# A nanobody against a thioredoxin-like protein

The target was the thioredoxin-like protein of *Leucosporidium creatinivorum*.

Target sequence: MPVTIIKTENQYKDVIASKGRAVIQYTAPWDEPSKAIKPKFDEFAQKYGAEDAKFYRADISDQQDVAMTSGVKNPIFRFYQDGKQVEEHHFDRYEALERALGKFFGKH

Starting nanobody, numbered sequentially along the chain: EVQLVESGGGLVQTGDSLRLSCAASGSTSSVKMYAWFRQAPGKQRELVARVFNKGGTYYADFAKVRFTISRDTAKQTVYLQMSSLRPEDTAVYYCAVGEGEDAYWGQGTQVTVSS

Backbone model:
């Protein structure tokens, strides 16, 4: 399924409170690792995305309300299950990201 | 299409204050956030502070007490007021903005704090 772009604080709150599993890629235009990994994250969303396994992106330089409410100051990945943040990881190589996604979304 | 020029760096002593300036020019109307970064020798570049056009600010832990980010919107200028400087604050300080997926950086200004 395609990556959903988070544009508002209300959307962000709905995403992190939803049932099922979600991953949010927090990005910034000055962060080359997050920009480089973005196409691969989009590819993983197409391969592994499902109604209970959703992929999101938020640009922390664009959306003040999302950046401030989330408390994210540098690009990172956050993983949510049934309304709770369960993991937070920095990935700068796609192989580590793919392993984490496989563990989190595995047995589908 | 945004140009950023930092100034105000120099050699100072421990305990001194210093005000850095970042003058922005070009297509600044779509800029939503300005940031200060620093890079010490042999270290990765790190966020110091950021300010959104709506006024929200964020500081790294080391900067919360001693540094203040501010804007003069009329002059298209962003400032970093640094107080109680320490040798570990020695770095090149960079101003940065994001516009869409593009980042624009200034050339940097050197701050050197001696004991």
């Amino acid at each position: 399924m395609p990556v959903t772009i988070i544009k508002t604080e209300n959307q962000y709150k709905d995403v992190i409170a939803s049932k099922g599993r979600a991953v949010i890629q927090y990005t910034a235009p000055w962060d080359e690792p997050s920009k480089a990994i973005k196409p691969k994250f989009d590819e993983f969303a197409q391969k592994y995305g499902a109604e209970d396994a959703k992929f999101y992106r938020a640009d922390i330089s664009d959306q003040q309300d999302v950046a401030m409410t989330s408390g994210v100051k540098n690009p990172i990945f956050r993983f949510y299950q049934d309304g709770k943040q369960v993991e937070e990881h920095h990935f700068d190589r796609y192989e580590a990201l793919e392993r984490a996604l496989g563990k989190f979304f595995g047995k589908h | 299409e945004v140009q950023l020029v930092e100034s105000g760096g120099g050699l100072v002593q421990t305990g001194d204050s210093l005000r850095l300036s970042c003058a922005a020019s070009g297509s600044t109307s779509s800029v939503k956030m300005y940031a200060w970064f620093r890079q010490a020798p042999g270290k990765q570049r790190e966020l110091v502070a950021r300010v959104f056009n709506k006024g929200g600010t964020y500081y790294a832990d080391f900067a919360k007490v001693r540094f203040t980010i501010s804007r003069d919107t009329a002059k298209q200028t962003v400032y970093l007021q640094m107080s109680s400087l320490r040798p570990e604050d020695t770095a090149v300080y960079y101003c940065a903005v994001g516009e869409g997926e593009d980042a624009y950086w200034g050339q940097g200004t050197q701050v050197t704090v001696s004991s």

All structures and binding effects described here were computed, and none was measured.

## The surface around target Ser61 and Gln64

Round 1 put glutamate in place of the binder's Met33, in CDR1, and tryptophan in place of its Phe52, in CDR2. Met33 had rested against target Trp30 and Ser61, and Phe52 against Ile60, Ser61, Gln64 and Ala67. The predicted change in binding was an increase, and the variant became the parent for the next round.

Glu33 formed hydrogen bonds with target Trp30 and Ser61. Trp52 hydrogen-bonded to the backbone of Ile60 and lay across Ser61, Gln64, Ala67 and Met68. Both substitutions plausibly supplied partners for polar groups on the target, though this round could not divide the credit.

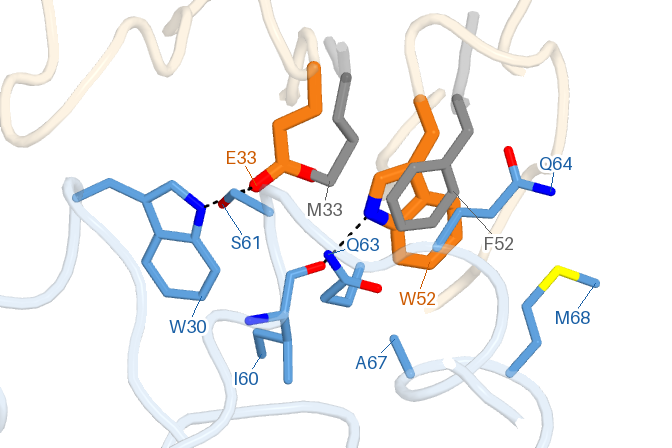
Glutamate for Met33 and tryptophan for Phe52 near target Trp30, Ile60, Ser61, Gln64, Ala67 and Met68, with old side chains gray, new ones orange and target residues blue. In every panel, a dashed line is a polar contact in that particular model; the text follows the consensus of the predictions, so the two can differ.

Round 2 placed arginine at the binder's Lys54, a CDR2 residue that formed a salt bridge with Asp65 on a target helix. The variant showed essentially unchanged predicted binding, and the parent was kept. Arg54 made the same salt bridge, suggesting that either positive side chain could serve.

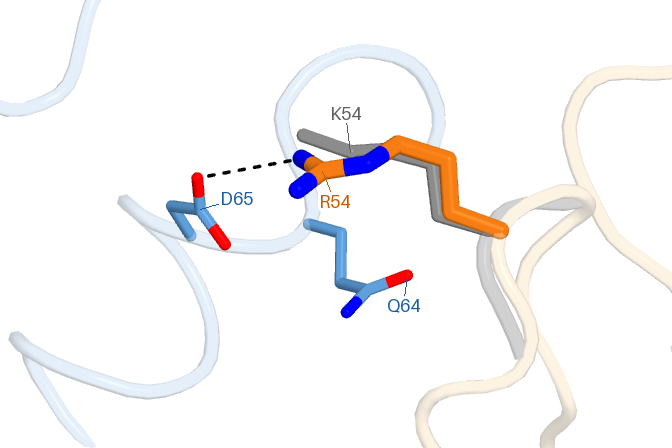
Arginine in place of Lys54, beside target Gln64 and Asp65.

Round 3 combined arginine in place of Lys32, in CDR1, with tryptophan in place of Tyr58, in CDR2. Lys32 had paired with target Asp59 and touched Ser61 and Asp62, while Tyr58 leaned on target Lys73. With both substitutions, engagement with the target was expected to be preserved, and the parent stood.

Arg32 switched its salt bridge to Asp62, and Trp58 still lay against Lys73. The pair seemed to exchange existing contacts for equivalent ones.

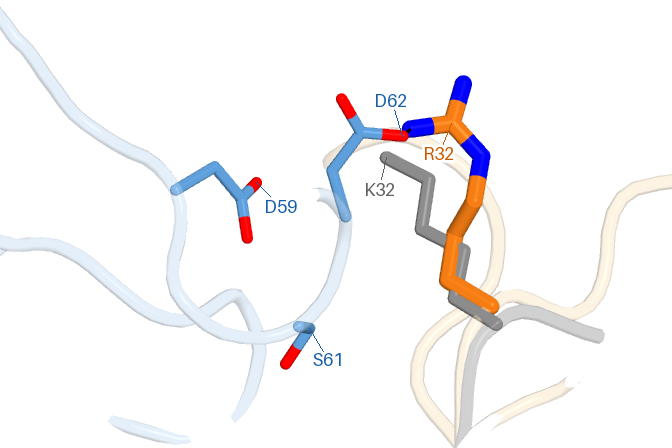
Arginine in place of Lys32, with target Asp59, Ser61 and Asp62.

## Target Pro29 and the polar residues nearby

Round 4 put alanine in place of the binder's Gly98, in CDR3, which had only grazed target Pro29. Following this substitution, the binder was predicted to bind more strongly, and Ala98 was carried forward.

The new methyl group settled against Pro29. It probably filled a small gap beside the nonpolar ring, and alanine may also have restrained the loop. The gain came although salt bridges from binder Asp61 to target Lys73 and from binder Glu101 to target Lys38 disappeared.

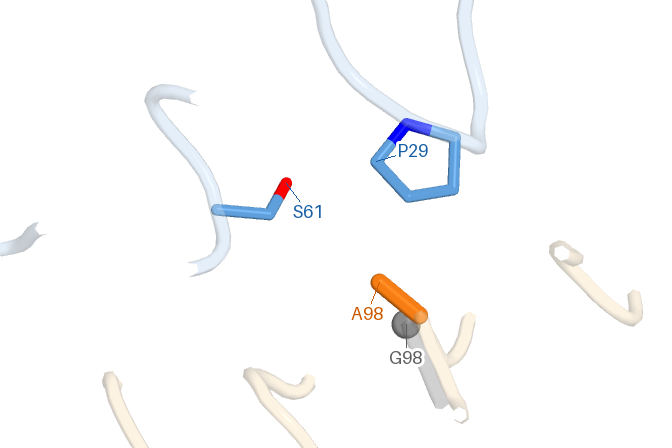
Alanine in place of Gly98, near target Pro29 and Ser61.

Round 5 tried arginine in place of Lys54 in the new parent, where the lysine merely brushed target Gln64. The model indicated that the interface remained about as strong, and lysine was retained. Arg54 reached Asp65 to form a salt bridge, but such pairs often yield little when water competes for both charges.

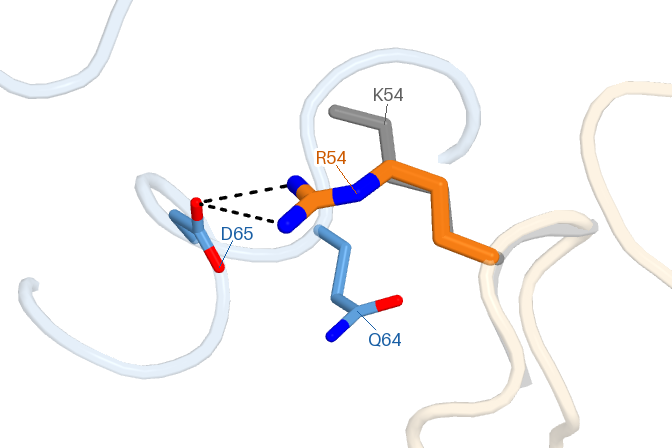
Arginine in place of Lys54 in the Ala98 parent, with target Gln64 and Asp65.

Round 6 introduced aspartate in place of the binder's Glu33, which hydrogen-bonded to target Trp30 and Ser61. Predicted affinity stood about level with that of the parent, which kept its glutamate.

The shorter Asp33 held on to Ser61 but lost the bond to Trp30. Elsewhere, binder Arg50 released the backbone of target Ile60, and binder Asp61 regained Lys73. Either these changes balanced or the bond to Trp30 mattered little.

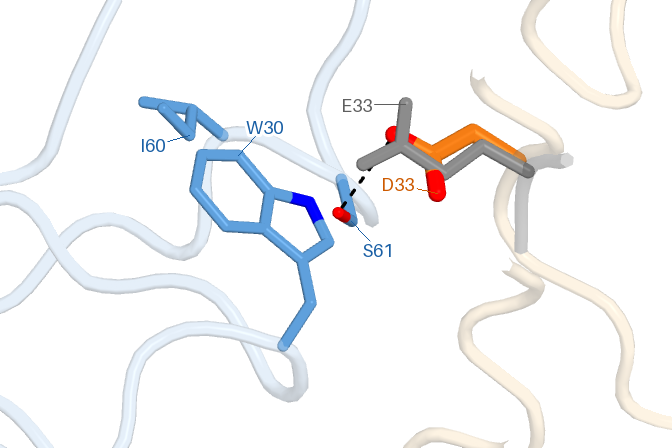
Aspartate in place of Glu33, near target Trp30, Ile60 and Ser61.

## The target loop bearing Lys73

Round 7 put glycine in place of the binder's Tyr58, whose ring lay against target Lys73. The computed effect on binding was an increase, and this variant became the parent.

Gly58 made no lasting contact with the target. However, the backbone of binder Tyr59 now hydrogen-bonded to Lys73, and binder Asp61 formed a salt bridge with it, although binder Lys64 also brought a like charge close. Removing the ring may have given Lys73 better access to polar partners. That would fit round 3, where another aromatic residue at this position brought no evident benefit.

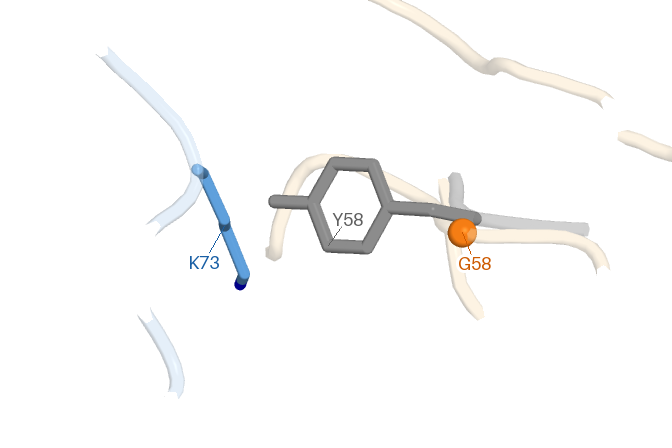
Glycine in place of Tyr58, beside target Lys73.

Round 8 made two substitutions in CDR2, serine in place of Arg50 and isoleucine in place of Gly56. Arg50 had hydrogen-bonded to the backbone of target Ile60 and Lys73, and the backbone of Gly56 to target Gln64. The variant showed much poorer predicted binding and was set aside.

Ser50 had no steady partner, and Ile56 touched Gln64 and Met68 without keeping the hydrogen bond. Losing the arginine's link between two target loops was a likely cost, but replacing a flexible glycine with a branched residue could also have contributed. Neither substitution was tested alone.

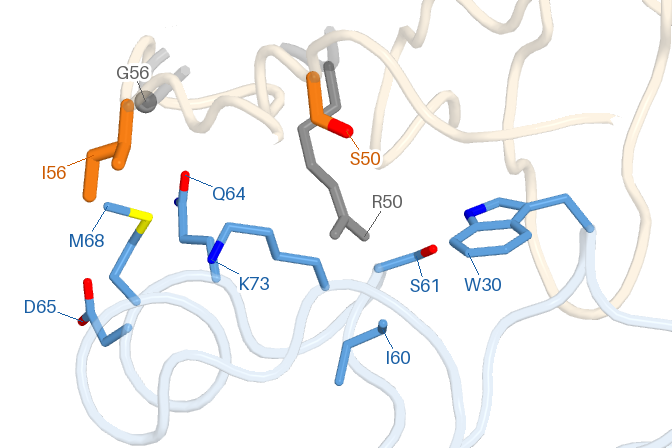
Serine for Arg50 and isoleucine for Gly56, among target Trp30, Ile60, Ser61, Gln64, Asp65, Met68 and Lys73.

## The target stretch from Asp59 to Met68

Round 9 restored phenylalanine in place of the binder's Trp52, which bonded to the backbone of target Ile60 and covered Ser61, Gln64, Ala67 and Met68. With this substitution, engagement with the target was expected to be severely impaired, so tryptophan stayed.

Phe52 still touched Ser61, Gln64 and Ala67, but lost Met68 and the bond to Ile60. Binder Arg50 also lost its bond to the Lys73 backbone. Phenylalanine is smaller and lacks the indole NH, so tryptophan's reach and hydrogen bonding probably both counted. This single substitution suggested that Trp52 had contributed to the gain in round 1.

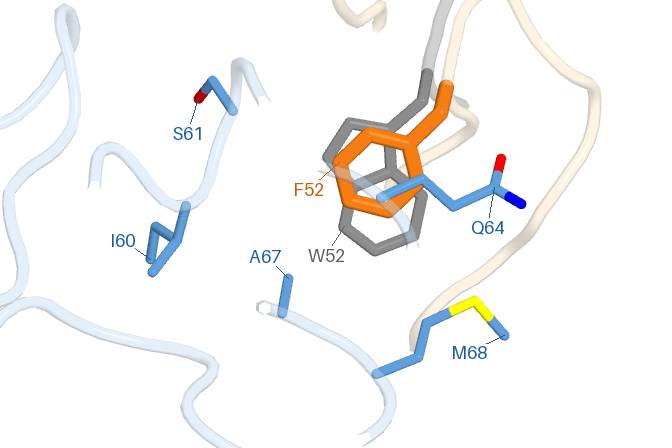
Phenylalanine in place of Trp52, with target Ile60, Ser61, Gln64, Ala67 and Met68.

Round 10 put serine in place of the binder's Lys32, which paired with target Asp59 and lay against Ser61 and Asp62. After the substitution, the binder was predicted to bind about as strongly as before, and the parent was unchanged.

Ser32 hydrogen-bonded to the backbone of Ser61, as did binder Trp52. These bonds may have made up for the lost salt bridge, and a positive charge appeared optional here.

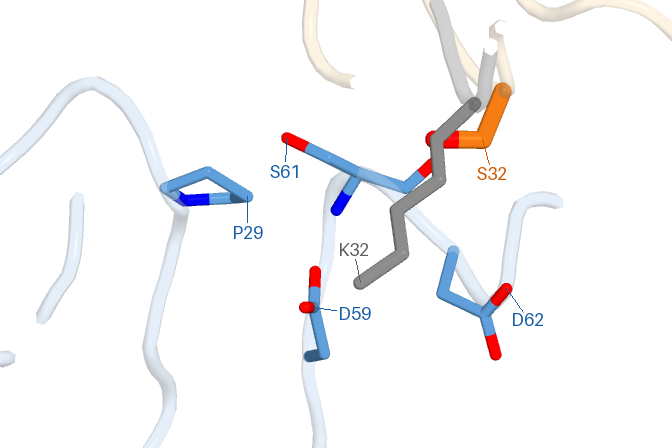
Serine in place of Lys32, near target Pro29, Asp59, Ser61 and Asp62.

Round 11 paired phenylalanine in place of Trp52 with serine in place of Ala98. The tryptophan had spanned the target from Ile60 to Met68, and the alanine had rested on Pro29. In the model, the pair weakened the interface, and neither was adopted.

Phe52 again lacked the contacts with Ile60 and Met68. Ser98 stayed against Pro29 and added a hydrogen bond to target Ser61. The decline was smaller than with Phe52 alone, so that bond may have offered partial compensation.

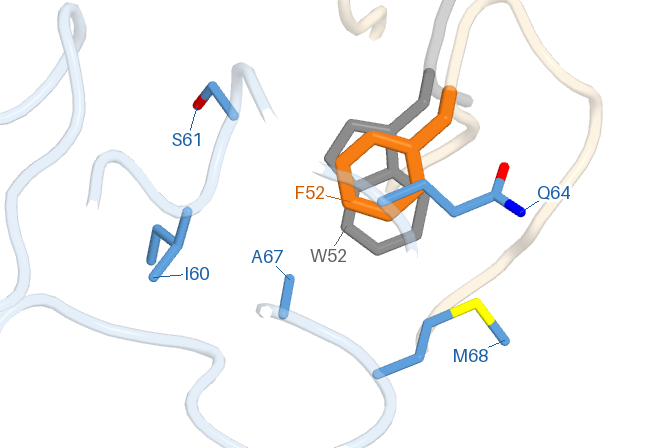
Phenylalanine in place of Trp52 in the variant also carrying Ser98, with target Ile60, Ser61, Gln64, Ala67 and Met68.

Round 12 combined phenylalanine in place of Trp52 with arginine in place of Lys54. In the parent, Trp52 held the Ile60 backbone and the adjoining helix, and Lys54 paired with target Asp65. Predicted affinity fell far below that of the parent, which was retained.

Arg54 kept the salt bridge, while Phe52 showed the same losses as before. Since arginine alone had been neutral in earlier parents and phenylalanine alone very costly, position 52 was the likely cause.

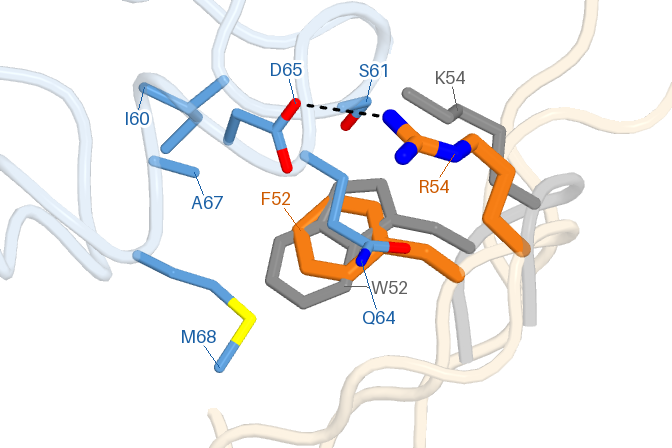
Phenylalanine for Trp52 and arginine for Lys54, along target Ile60, Ser61, Gln64, Asp65, Ala67 and Met68.

Round 13 placed serine at the binder's Trp52, removing the ring that contacted target Ile60, Ser61, Gln64, Ala67 and Met68. The predicted change in binding was a large decrease, and the variant was dropped.

The complex could not be modelled with confidence, so no new contacts could be assigned. Serine can donate a hydrogen bond, but it was presumably far too small to stand in for the indole.

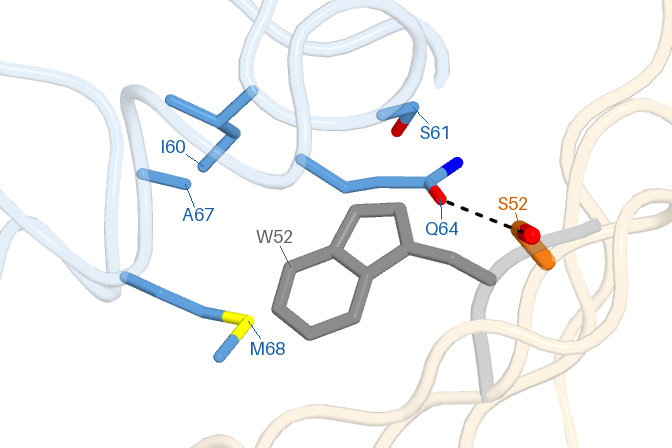
Serine in place of Trp52, shown with target Ile60, Ser61, Gln64, Ala67 and Met68.

## Charged residues on the target helices

Round 14 put threonine in place of Lys54 and glutamine in place of Asp102, in CDR3. Lys54 had paired with target Asp65, whereas Asp102 only skimmed target Pro29 and Lys35. The variant showed poorer predicted binding and was not carried forward.

Thr54 gave up the salt bridge and hydrogen-bonded to Gln64, and Gln102 had only slight contact with Pro29. Binder Gly56 lost its bond to Gln64, and both Arg50 and Tyr59 lost theirs to Lys73. A disturbed CDR2 might explain the decline, but removing a negative charge near Lys35 could not be ruled out.

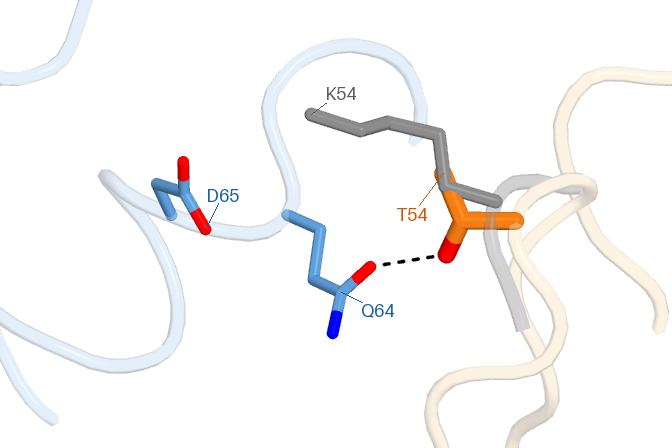
Threonine in place of Lys54, beside target Gln64 and Asp65.

Round 15 introduced methionine in place of the binder's Glu101, in CDR3. The glutamate had formed a salt bridge with target Lys38 and a backbone hydrogen bond to Lys35, while sitting near the like-charged Asp59. With methionine, engagement with the target was expected to be preserved, and the parent stayed.

Met101 made only glancing contact with Pro29 and Lys35. Relief from repulsion by Asp59 may have offset the lost attractions.

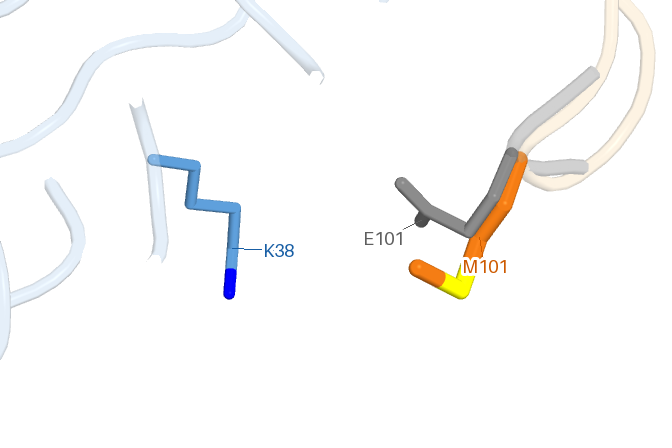
Methionine in place of Glu101, near target Lys38.

Round 16 put arginine in place of the same Glu101, reversing the charge that faced target Lys35, Lys38 and Asp59. Following this substitution, the binder was predicted to bind more weakly, so glutamate remained.

Like methionine, Arg101 scarcely touched Pro29 and Lys35, and binder Lys32 shifted from Asp59 to Asp62. Because the neutral residue had been tolerated, the loss of the glutamate's contacts was an unlikely sole cause. A positive charge near the target's lysines was the more plausible penalty.

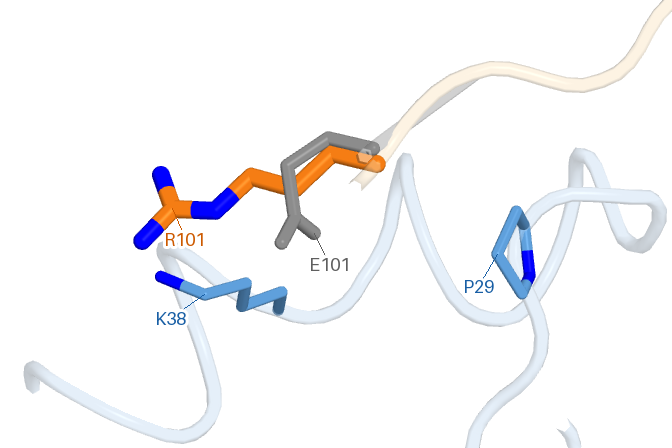
Arginine in place of Glu101, with target Pro29 and Lys38.

## The whole interface

The best design was the parent established in round 7, carrying Glu33, Trp52, Gly58 and Ala98. It was predicted to bind far better than the starting nanobody, and its interface was modelled with confidence.

Final sequence: EVQLVESGGGLVQTGDSLRLSCAASGSTSSVKEYAWFRQAPGKQRELVARVWNKGGTGYADFAKVRFTISRDTAKQTVYLQMSSLRPEDTAVYYCAVAEGEDAYWGQGTQVTVSS

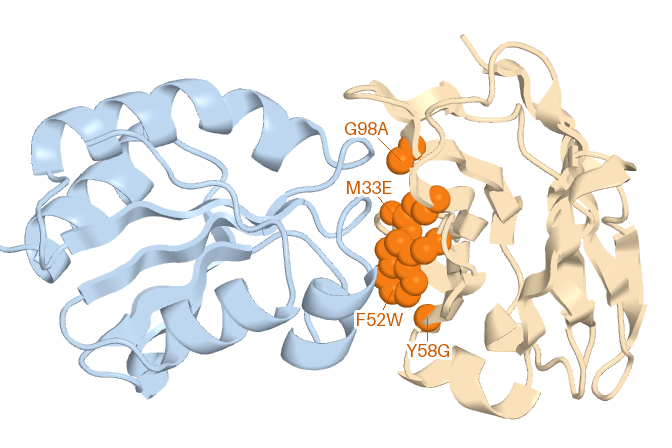
The final complex, with the target pale blue, the binder pale orange and the side chains that differ from the start as orange spheres.

The predictions favored, above all, tryptophan at binder position 52, where it could bond to the backbone of target Ile60 and cover the helix out to Met68. Around it they favored keeping Arg50 and Gly56, although these were only tested together. Glutamate or aspartate suited position 33 beside target Ser61, alanine suited position 98 against Pro29, and glycine at 58 appeared to leave room for polar contacts with Lys73. Binder Phe37, Ala103 and Trp105 lay against target Trp30 but were never varied.

Individual salt bridges seemed to matter less. Position 54 accepted lysine or arginine, position 32 tolerated serine, and position 101 tolerated methionine. The predictions argued against a smaller residue at 52, an aromatic ring at 58, a positive charge at 101, and the paired replacement of Arg50 and Gly56 or of Lys54 and Asp102.